Interviewer: What chemical problem does this site on a bacterial 4Fe-4S ferredoxin pose for an antibody?

Designer: Hydrophobic side chains on helices lie beside loops with charged and polar groups, so a binder must cover greasy surface without leaving buried polar atoms unpaired. All structures and binding effects here are computed predictions, not measurements.

Interviewer: The target sequence is: MDYEDIKIPRGKVSIIEDRCKGCSFCVEYCPRNVLEMSEYFNKKGYHIPYIKNPGDCVNCNFCEVICPEFAIYIEKLEE

The starting antibody Fv, numbered sequentially along each chain, is: VH: QVQLVQSGAEVKKPGSSVKVSCKASGGTSSKYFIHWVRQAPGQGLEWIGRIVPVLGITNYNQKFKGRATITADKSTSTAYMELSSLRSEDTAVYYCARQEIKYGGSIAYWGQGTLVTVSS VL: QIQLTQSPSSLSASVGDRVTITCSASSSGYNLYWYQQKPGKAPKAWIYYASNLQSGVPSRFSGSGSGTDYTLTISSLQPEDFATYYCQQDYGRTVTFGGGTKVEIK

In silico complex, binder last:
């Protein structure tokens, strides 16, 4: 696969922090290392992820798919 | 390299259940999704649901919620799809398919299909 | 409740013809994939991210489109291209396939 020939979609990741229970599945299943677990606790006492590399998201929805709490979603960036 | 081998064809009576297995071999990634997709004779592809085998997290097409159950046994690298309360319109070829989180994210590895025939 | 509408549902064409099939999504914002399926066989992944060919797919195939409207084009149809083509999107937590476009020999 030649990276120079691949057209890559982009996405914007959003986190609904008070829904998150800190399982880290979204970090583990991101193919582009967009997310990392933070040192910050939400109001319910859970560590939440943060968006470390926002420009690397490829709009794959894997983080949304695997989140059991519906705490993370992606919006496609056009163009 | 990844090969998915499904259990054999089944003939079932209305009202019964079927459980189709899907055994994976090859591949080294532990991070993938297993999908179940069916195709009635002469018809298109219909997604039933998916499982994240390592985590046990499932998502279902709403049409099948309550009738379909997707499970995985990590120790045997085998996924299962059970469909209950069978009716004649459930006659179809049932595929398992593997989606790895790399390489474009398409559902790239498909089993050979399992024909399930529901008749009295 | 995403719907993917493929058009046409079937077509007849001759070897050498240019073939274009379309996939219209009821909602935007999701990556679009194409699959090829021959009778009696499992589908094969064909195009990912709307326009990128999977490994082994001949260069006569192309994909284009964005938003809600996508096309798959075969520039010069070959005998091995007679198949049914499906589009697919991951919509949140669900997967939707289009109804398929059957490409038949004329």

What does light-chain aspartate 90 to glutamine do?

Designer: In CDR-L3, Asp90 grazes target Cys60 and Asn61. Predicted affinity is about the same, so the parent sequence stays. Glutamine also reaches target Phe62 and Val65, apparently too lightly to matter.

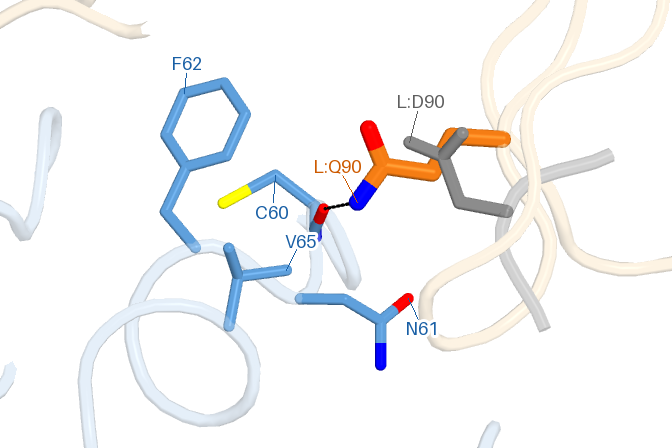
Light-chain aspartate 90 (gray) to glutamine (orange), with target Cys60, Asn61, Phe62 and Val65 (blue). These views use one predicted model apiece and draw its polar contacts as dashes; the text follows the consensus of the predictions, so the two can differ.

Interviewer: And light-chain tyrosine 48 to valine?

Designer: This framework tyrosine has no stable target contact. The calculation has no real preference, and tyrosine stays. Valine makes no lasting contact either.

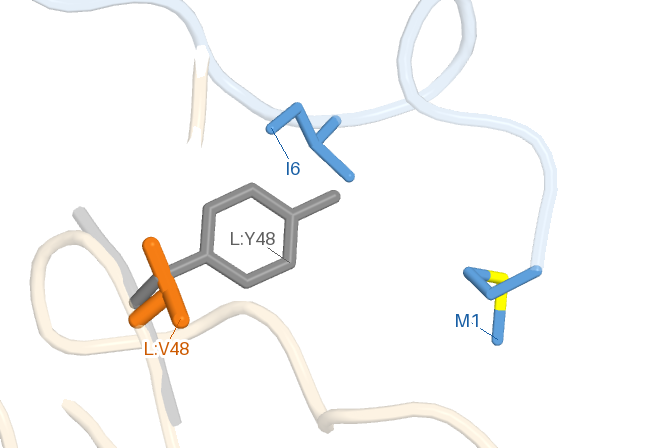
Light-chain tyrosine 48 to valine, with target Met1 and Ile6.

Interviewer: Heavy-chain tyrosine 103 to glutamate, with light-chain tyrosine 48 to phenylalanine?

Designer: Neither tyrosine consistently touches the target. This mutant is predicted to bind more tightly and becomes the parent sequence. Glu103, in CDR-H3, forms a salt bridge with target Arg32 and rests against Val58. That pairing is a plausible cause, though the mutations are not tested separately.

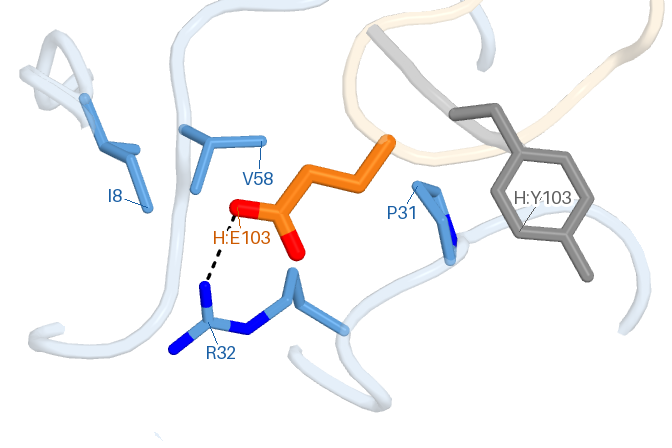
Heavy-chain tyrosine 103 to glutamate, the old binder overlaid on the new pose, with target Arg32 and Val58.

Interviewer: What about heavy-chain lysine 31 to leucine, plus light-chain asparagine 52 to glutamine and arginine 93 to leucine?

Designer: All three hydrogen-bond to target backbone: Lys31 at Glu28, Asn52 at Lys7, and Arg93 at Glu64 and Cys67. Predicted affinity is far lower, and the mutant is dropped. No reliable binding arrangement emerges. Leucine side chains cannot supply those bonds, but no single mutation can be blamed.

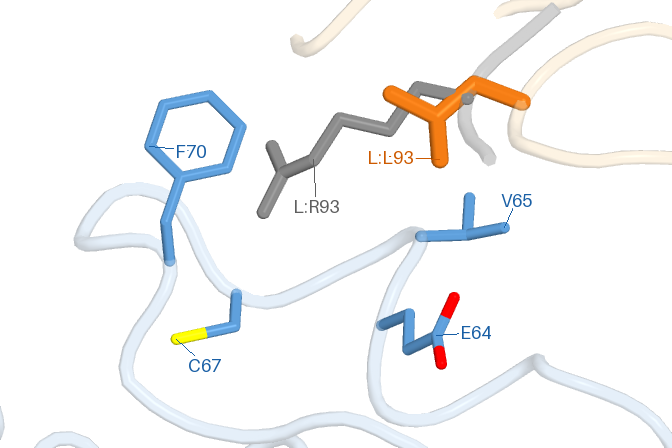
Light-chain arginine 93 to leucine, with target Glu64, Val65, Cys67 and Phe70.

Interviewer: Heavy-chain arginine 50 to valine?

Designer: Arg50, in CDR-H2, lies against target Val65. The calculation disfavors the mutation, so arginine stays. Valine loses that contact, probably because it is too short.

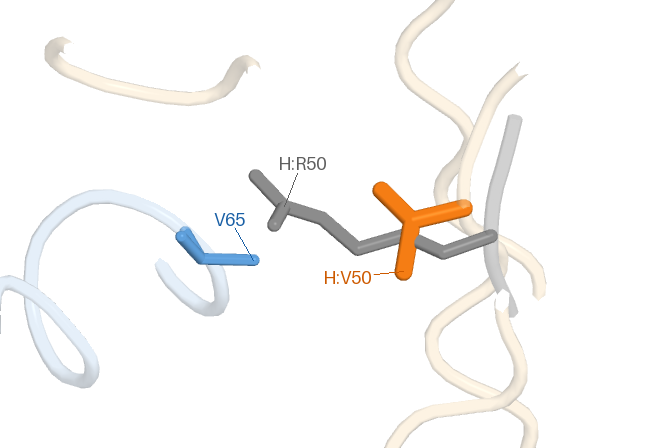
Heavy-chain arginine 50 to valine, with target Val65.

Interviewer: Light-chain asparagine 31 to histidine and glycine 92 to leucine?

Designer: Asn31, in CDR-L1, hydrogen-bonds to the backbone and side chain of target Asn59, while Gly92 skims target Glu64 and Val65. The pair is predicted to bind more weakly and is discarded. Histidine bonds to target backbone at Val58 and Asn59 but misses the latter's side chain, and leucine only brushes Glu64. Either the lost bond or the added bulk could be responsible.

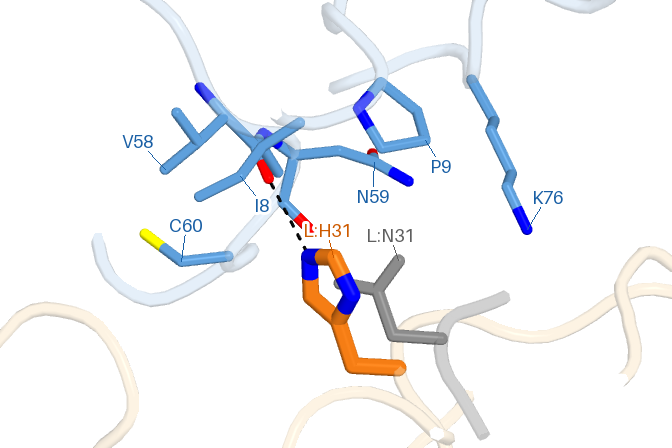
Light-chain asparagine 31 to histidine, with target Pro9, Val58 and Asn59.

Interviewer: Light-chain arginine 93 to phenylalanine?

Designer: Besides its backbone bonds, this CDR-L3 arginine leans on target Phe70. Predicted affinity is lower, so it stays. The ring meets target Glu64, Val65 and Phe70, but packing apparently cannot replace hydrogen bonds donated to backbone carbonyls.

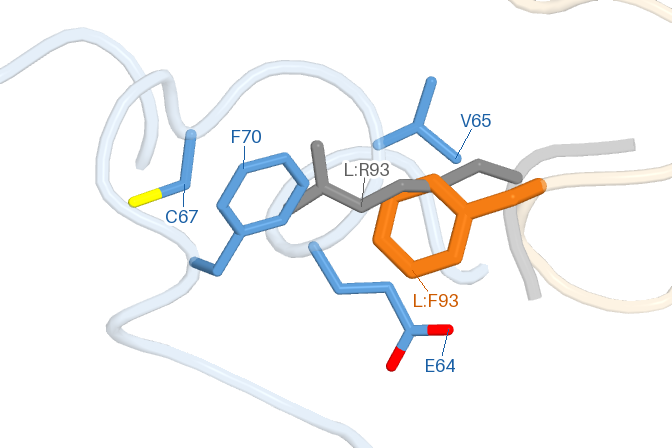
Light-chain arginine 93 to phenylalanine, with target Glu64, Val65, Cys67 and Phe70.

Interviewer: How does heavy-chain glutamate 103 to aspartate fare?

Designer: Glu103 pairs with target Arg32 and touches Val58. Aspartate is favored by the calculation and carried forward. It keeps both contacts and also packs against Arg32, suggesting that the shorter acid fits more snugly. Light-chain Asn31 gains a bond to target Val58's backbone.

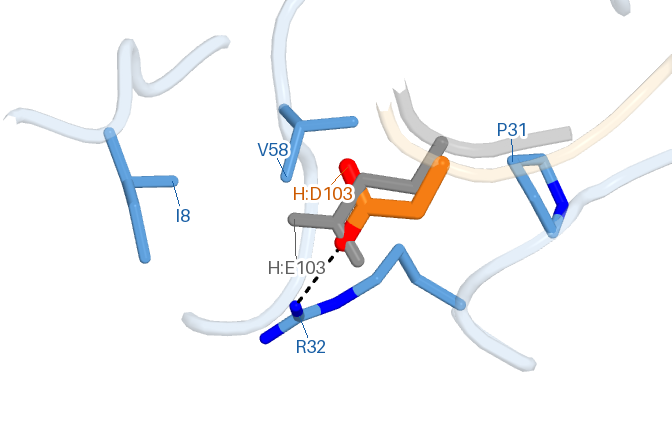
Heavy-chain glutamate 103 to aspartate, with target Pro31, Arg32 and Val58.

Interviewer: And its neighbor, heavy-chain glycine 104 to proline?

Designer: Gly104 has no persistent target contact. Predicted affinity is higher, and proline joins the parent sequence. It makes none either, but heavy-chain Asp103 now meets target Pro31, and heavy-chain Gln99 meets target Phe62. Proline restricts the backbone and may hold CDR-H3 in a suitable shape.

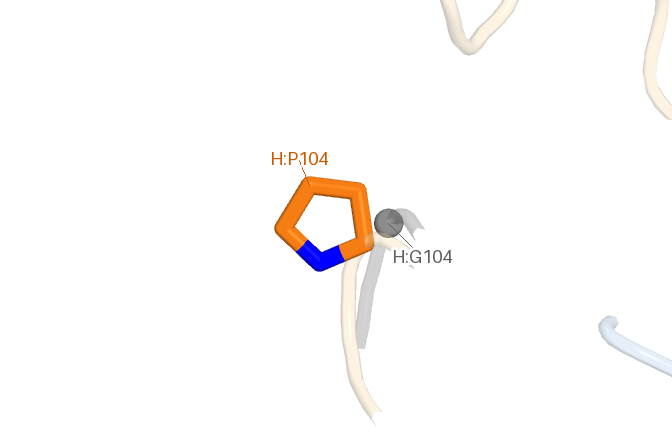
Heavy-chain glycine 104 to proline, with no target residue close enough to draw.

Interviewer: Light-chain tyrosine 30 to histidine, phenylalanine 48 to tyrosine and glycine 92 to aspartate?

Designer: All three make only glancing target contacts: Tyr30 with Asn59, Asn61 and Lys76, Phe48 with Ile6, and Gly92 with Asn61, Glu64 and Val65. The mutant is predicted to bind more tightly, and all three mutations are kept. His30 hydrogen-bonds to target Asn59 and packs against it, Asn61 and Ile74, while the other two remain peripheral. Heavy-chain Asn59 gains a bond to target Val65's backbone. The new bonds may help, but the credit belongs to the set.

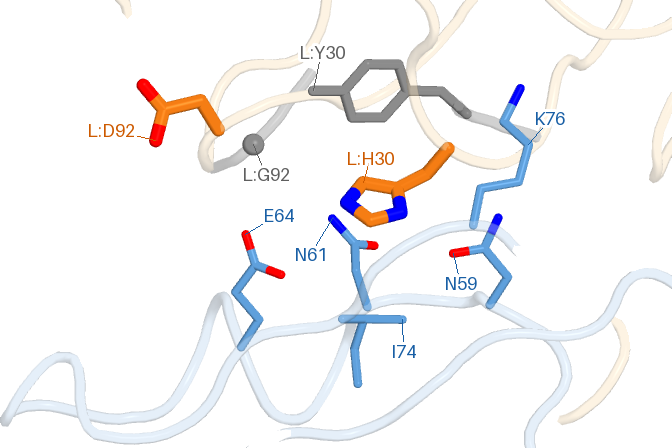
Light-chain tyrosine 30 to histidine and glycine 92 to aspartate, with target Asn59, Asn61, Glu64 and Ile74.

Interviewer: Heavy-chain leucine 55 to isoleucine?

Designer: Leu55, in CDR-H2, covers target Phe25 and Tyr29. Predicted affinity hardly moves, and leucine stays. Isoleucine covers the same rings, which seem to accept either shape.

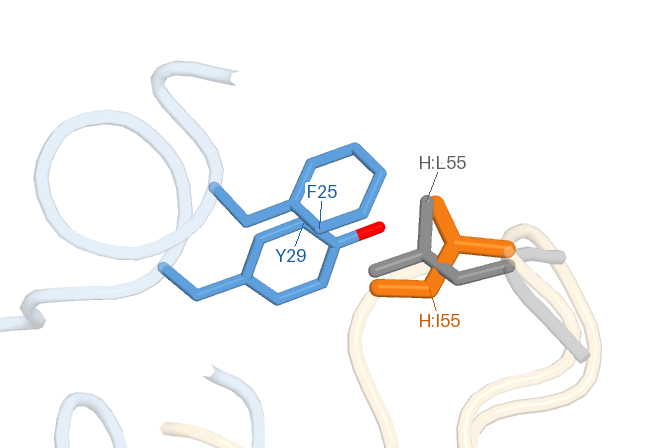
Heavy-chain leucine 55 to isoleucine, with target Phe25 and Tyr29.

Interviewer: Light-chain histidine 30 to glycine?

Designer: His30 engages target Asn59, Asn61 and Ile74. The calculation rates the two about equally, leaving the parent sequence unchanged. Glycine gives up those contacts, but its backbone bonds to target Lys76. Either that compensates, or histidine contributes less than its contacts suggest.

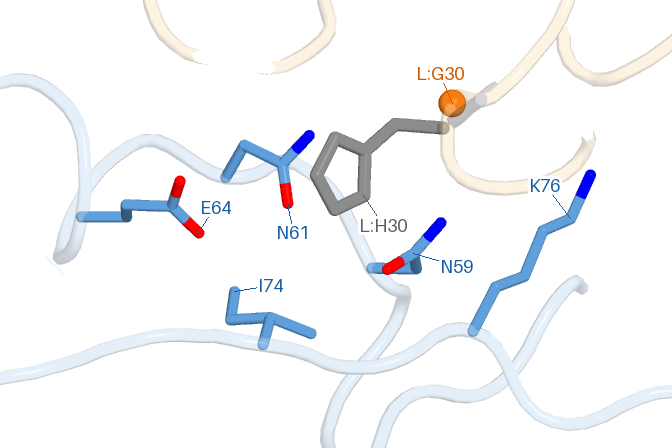
Light-chain histidine 30 to glycine, with target Asn59, Asn61, Ile74 and Lys76.

Interviewer: Light-chain arginine 93 to tyrosine?

Designer: Arg93 now bonds to target backbone at Glu64, Val65 and Cys67. The mutant is predicted to bind more weakly and is set aside. Tyrosine preserves packing against target Val65 and Phe70 but loses those bonds. Its hydroxyl seems a poor substitute for arginine's several donors.

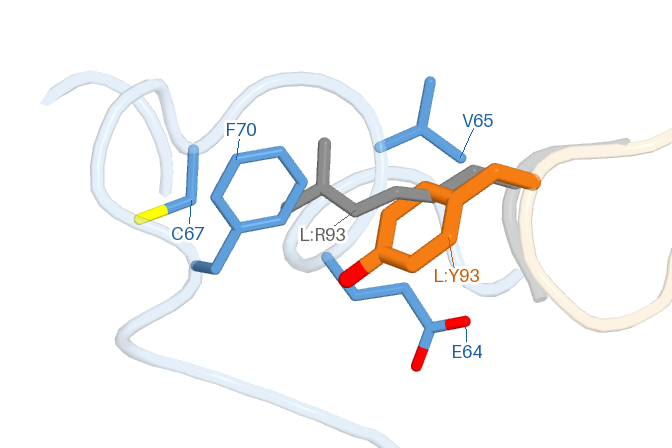
Light-chain arginine 93 to tyrosine, with target Glu64, Val65, Cys67 and Phe70.

Interviewer: What about heavy-chain phenylalanine 33 to tyrosine?

Designer: Phe33, in CDR-H1, sits against target Phe62, Val65 and Ile66. Tyrosine is disfavored by the calculation and not kept. It loses Ile66, and heavy-chain Asn59 loses its bond to the target. The hydroxyl probably fits poorly in this nonpolar patch.

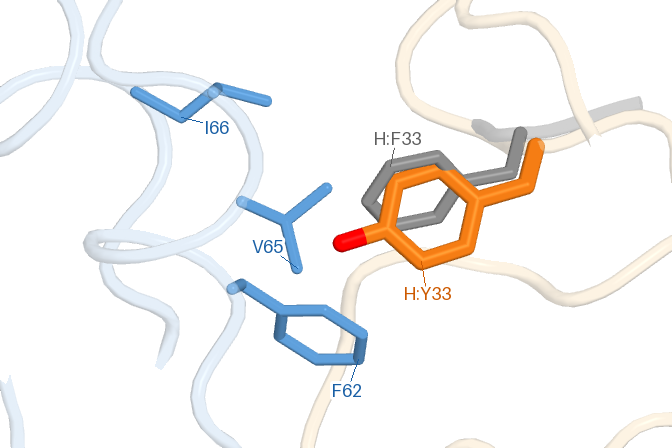
Heavy-chain phenylalanine 33 to tyrosine, with target Phe62, Val65 and Ile66.

Interviewer: Heavy-chain valine 52 to arginine and glycine 105 to methionine, with light-chain asparagine 31 to valine?

Designer: Val52 grazes target Tyr29 and Ile66, Gly105 grazes target Phe62, and Asn31 bonds to target Val58 and Asn59. Predicted affinity is much lower, so the parent sequence stands. The antibody sits differently, with Arg52 pairing with target Glu64, Met105 against target Arg19 and Phe70, and Val31 against target Asp18 and Arg19. Added bulk and lost hydrogen bonds may together undo the original fit.

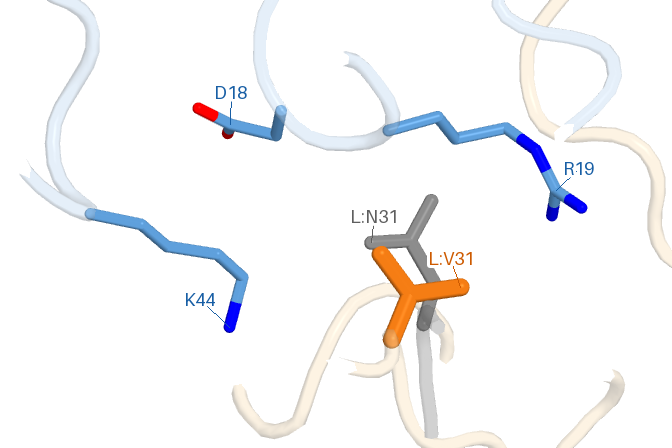
Light-chain asparagine 31 to valine, the old binder overlaid on the new pose, with target Asp18, Arg19 and Lys44.

Interviewer: Which design ranks highest overall?

Designer: The one with heavy-chain Asp103 and Pro104 and light-chain His30 and Asp92. Its interface is confidently modelled, and its predicted affinity is far higher than the starting design's.

Its sequence is: VH: QVQLVQSGAEVKKPGSSVKVSCKASGGTSSKYFIHWVRQAPGQGLEWIGRIVPVLGITNYNQKFKGRATITADKSTSTAYMELSSLRSEDTAVYYCARQEIKDPGSIAYWGQGTLVTVSS VL: QIQLTQSPSSLSASVGDRVTITCSASSSGHNLYWYQQKPGKAPKAWIYYASNLQSGVPSRFSGSGSGTDYTLTISSLQPEDFATYYCQQDYDRTVTFGGGTKVEIK

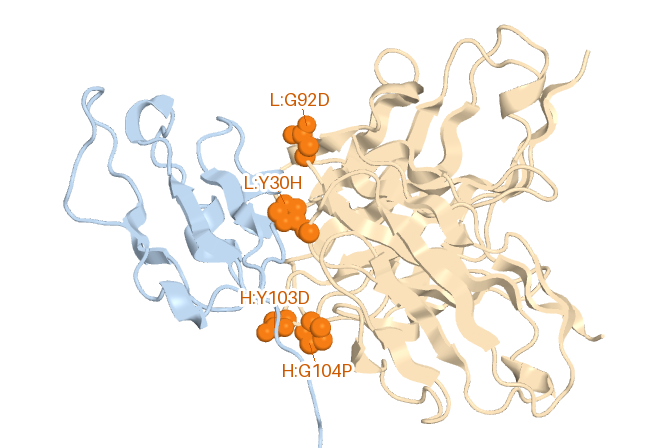
The whole final complex, target pale blue and binder pale orange, with side chains that differ from the start as orange spheres.

Interviewer: So what does this target want from a binder?

Designer: On the heavy chain, the predictions favor nonpolar cover for the helices: phenylalanine at 33 against target Phe62, Val65 and Ile66, and leucine or isoleucine at 55 against target Phe25 and Tyr29. They also favor arginine's reach at 50, a short acid at 103 facing target Arg32, and proline at 104.

On the light chain, they favor hydrogen bonding: arginine at 93 for the target backbone at Glu64, Val65 and Cys67, and probably asparagine at 31 for target Asn59, although that position never changes alone. Light-chain positions 30, 48 and 90 look more tolerant.

The predictions argue against aromatic rings at light-chain 93, a hydroxyl at heavy-chain 33, valine at heavy-chain 50, and combinations that trade backbone-binding side chains for hydrophobic ones.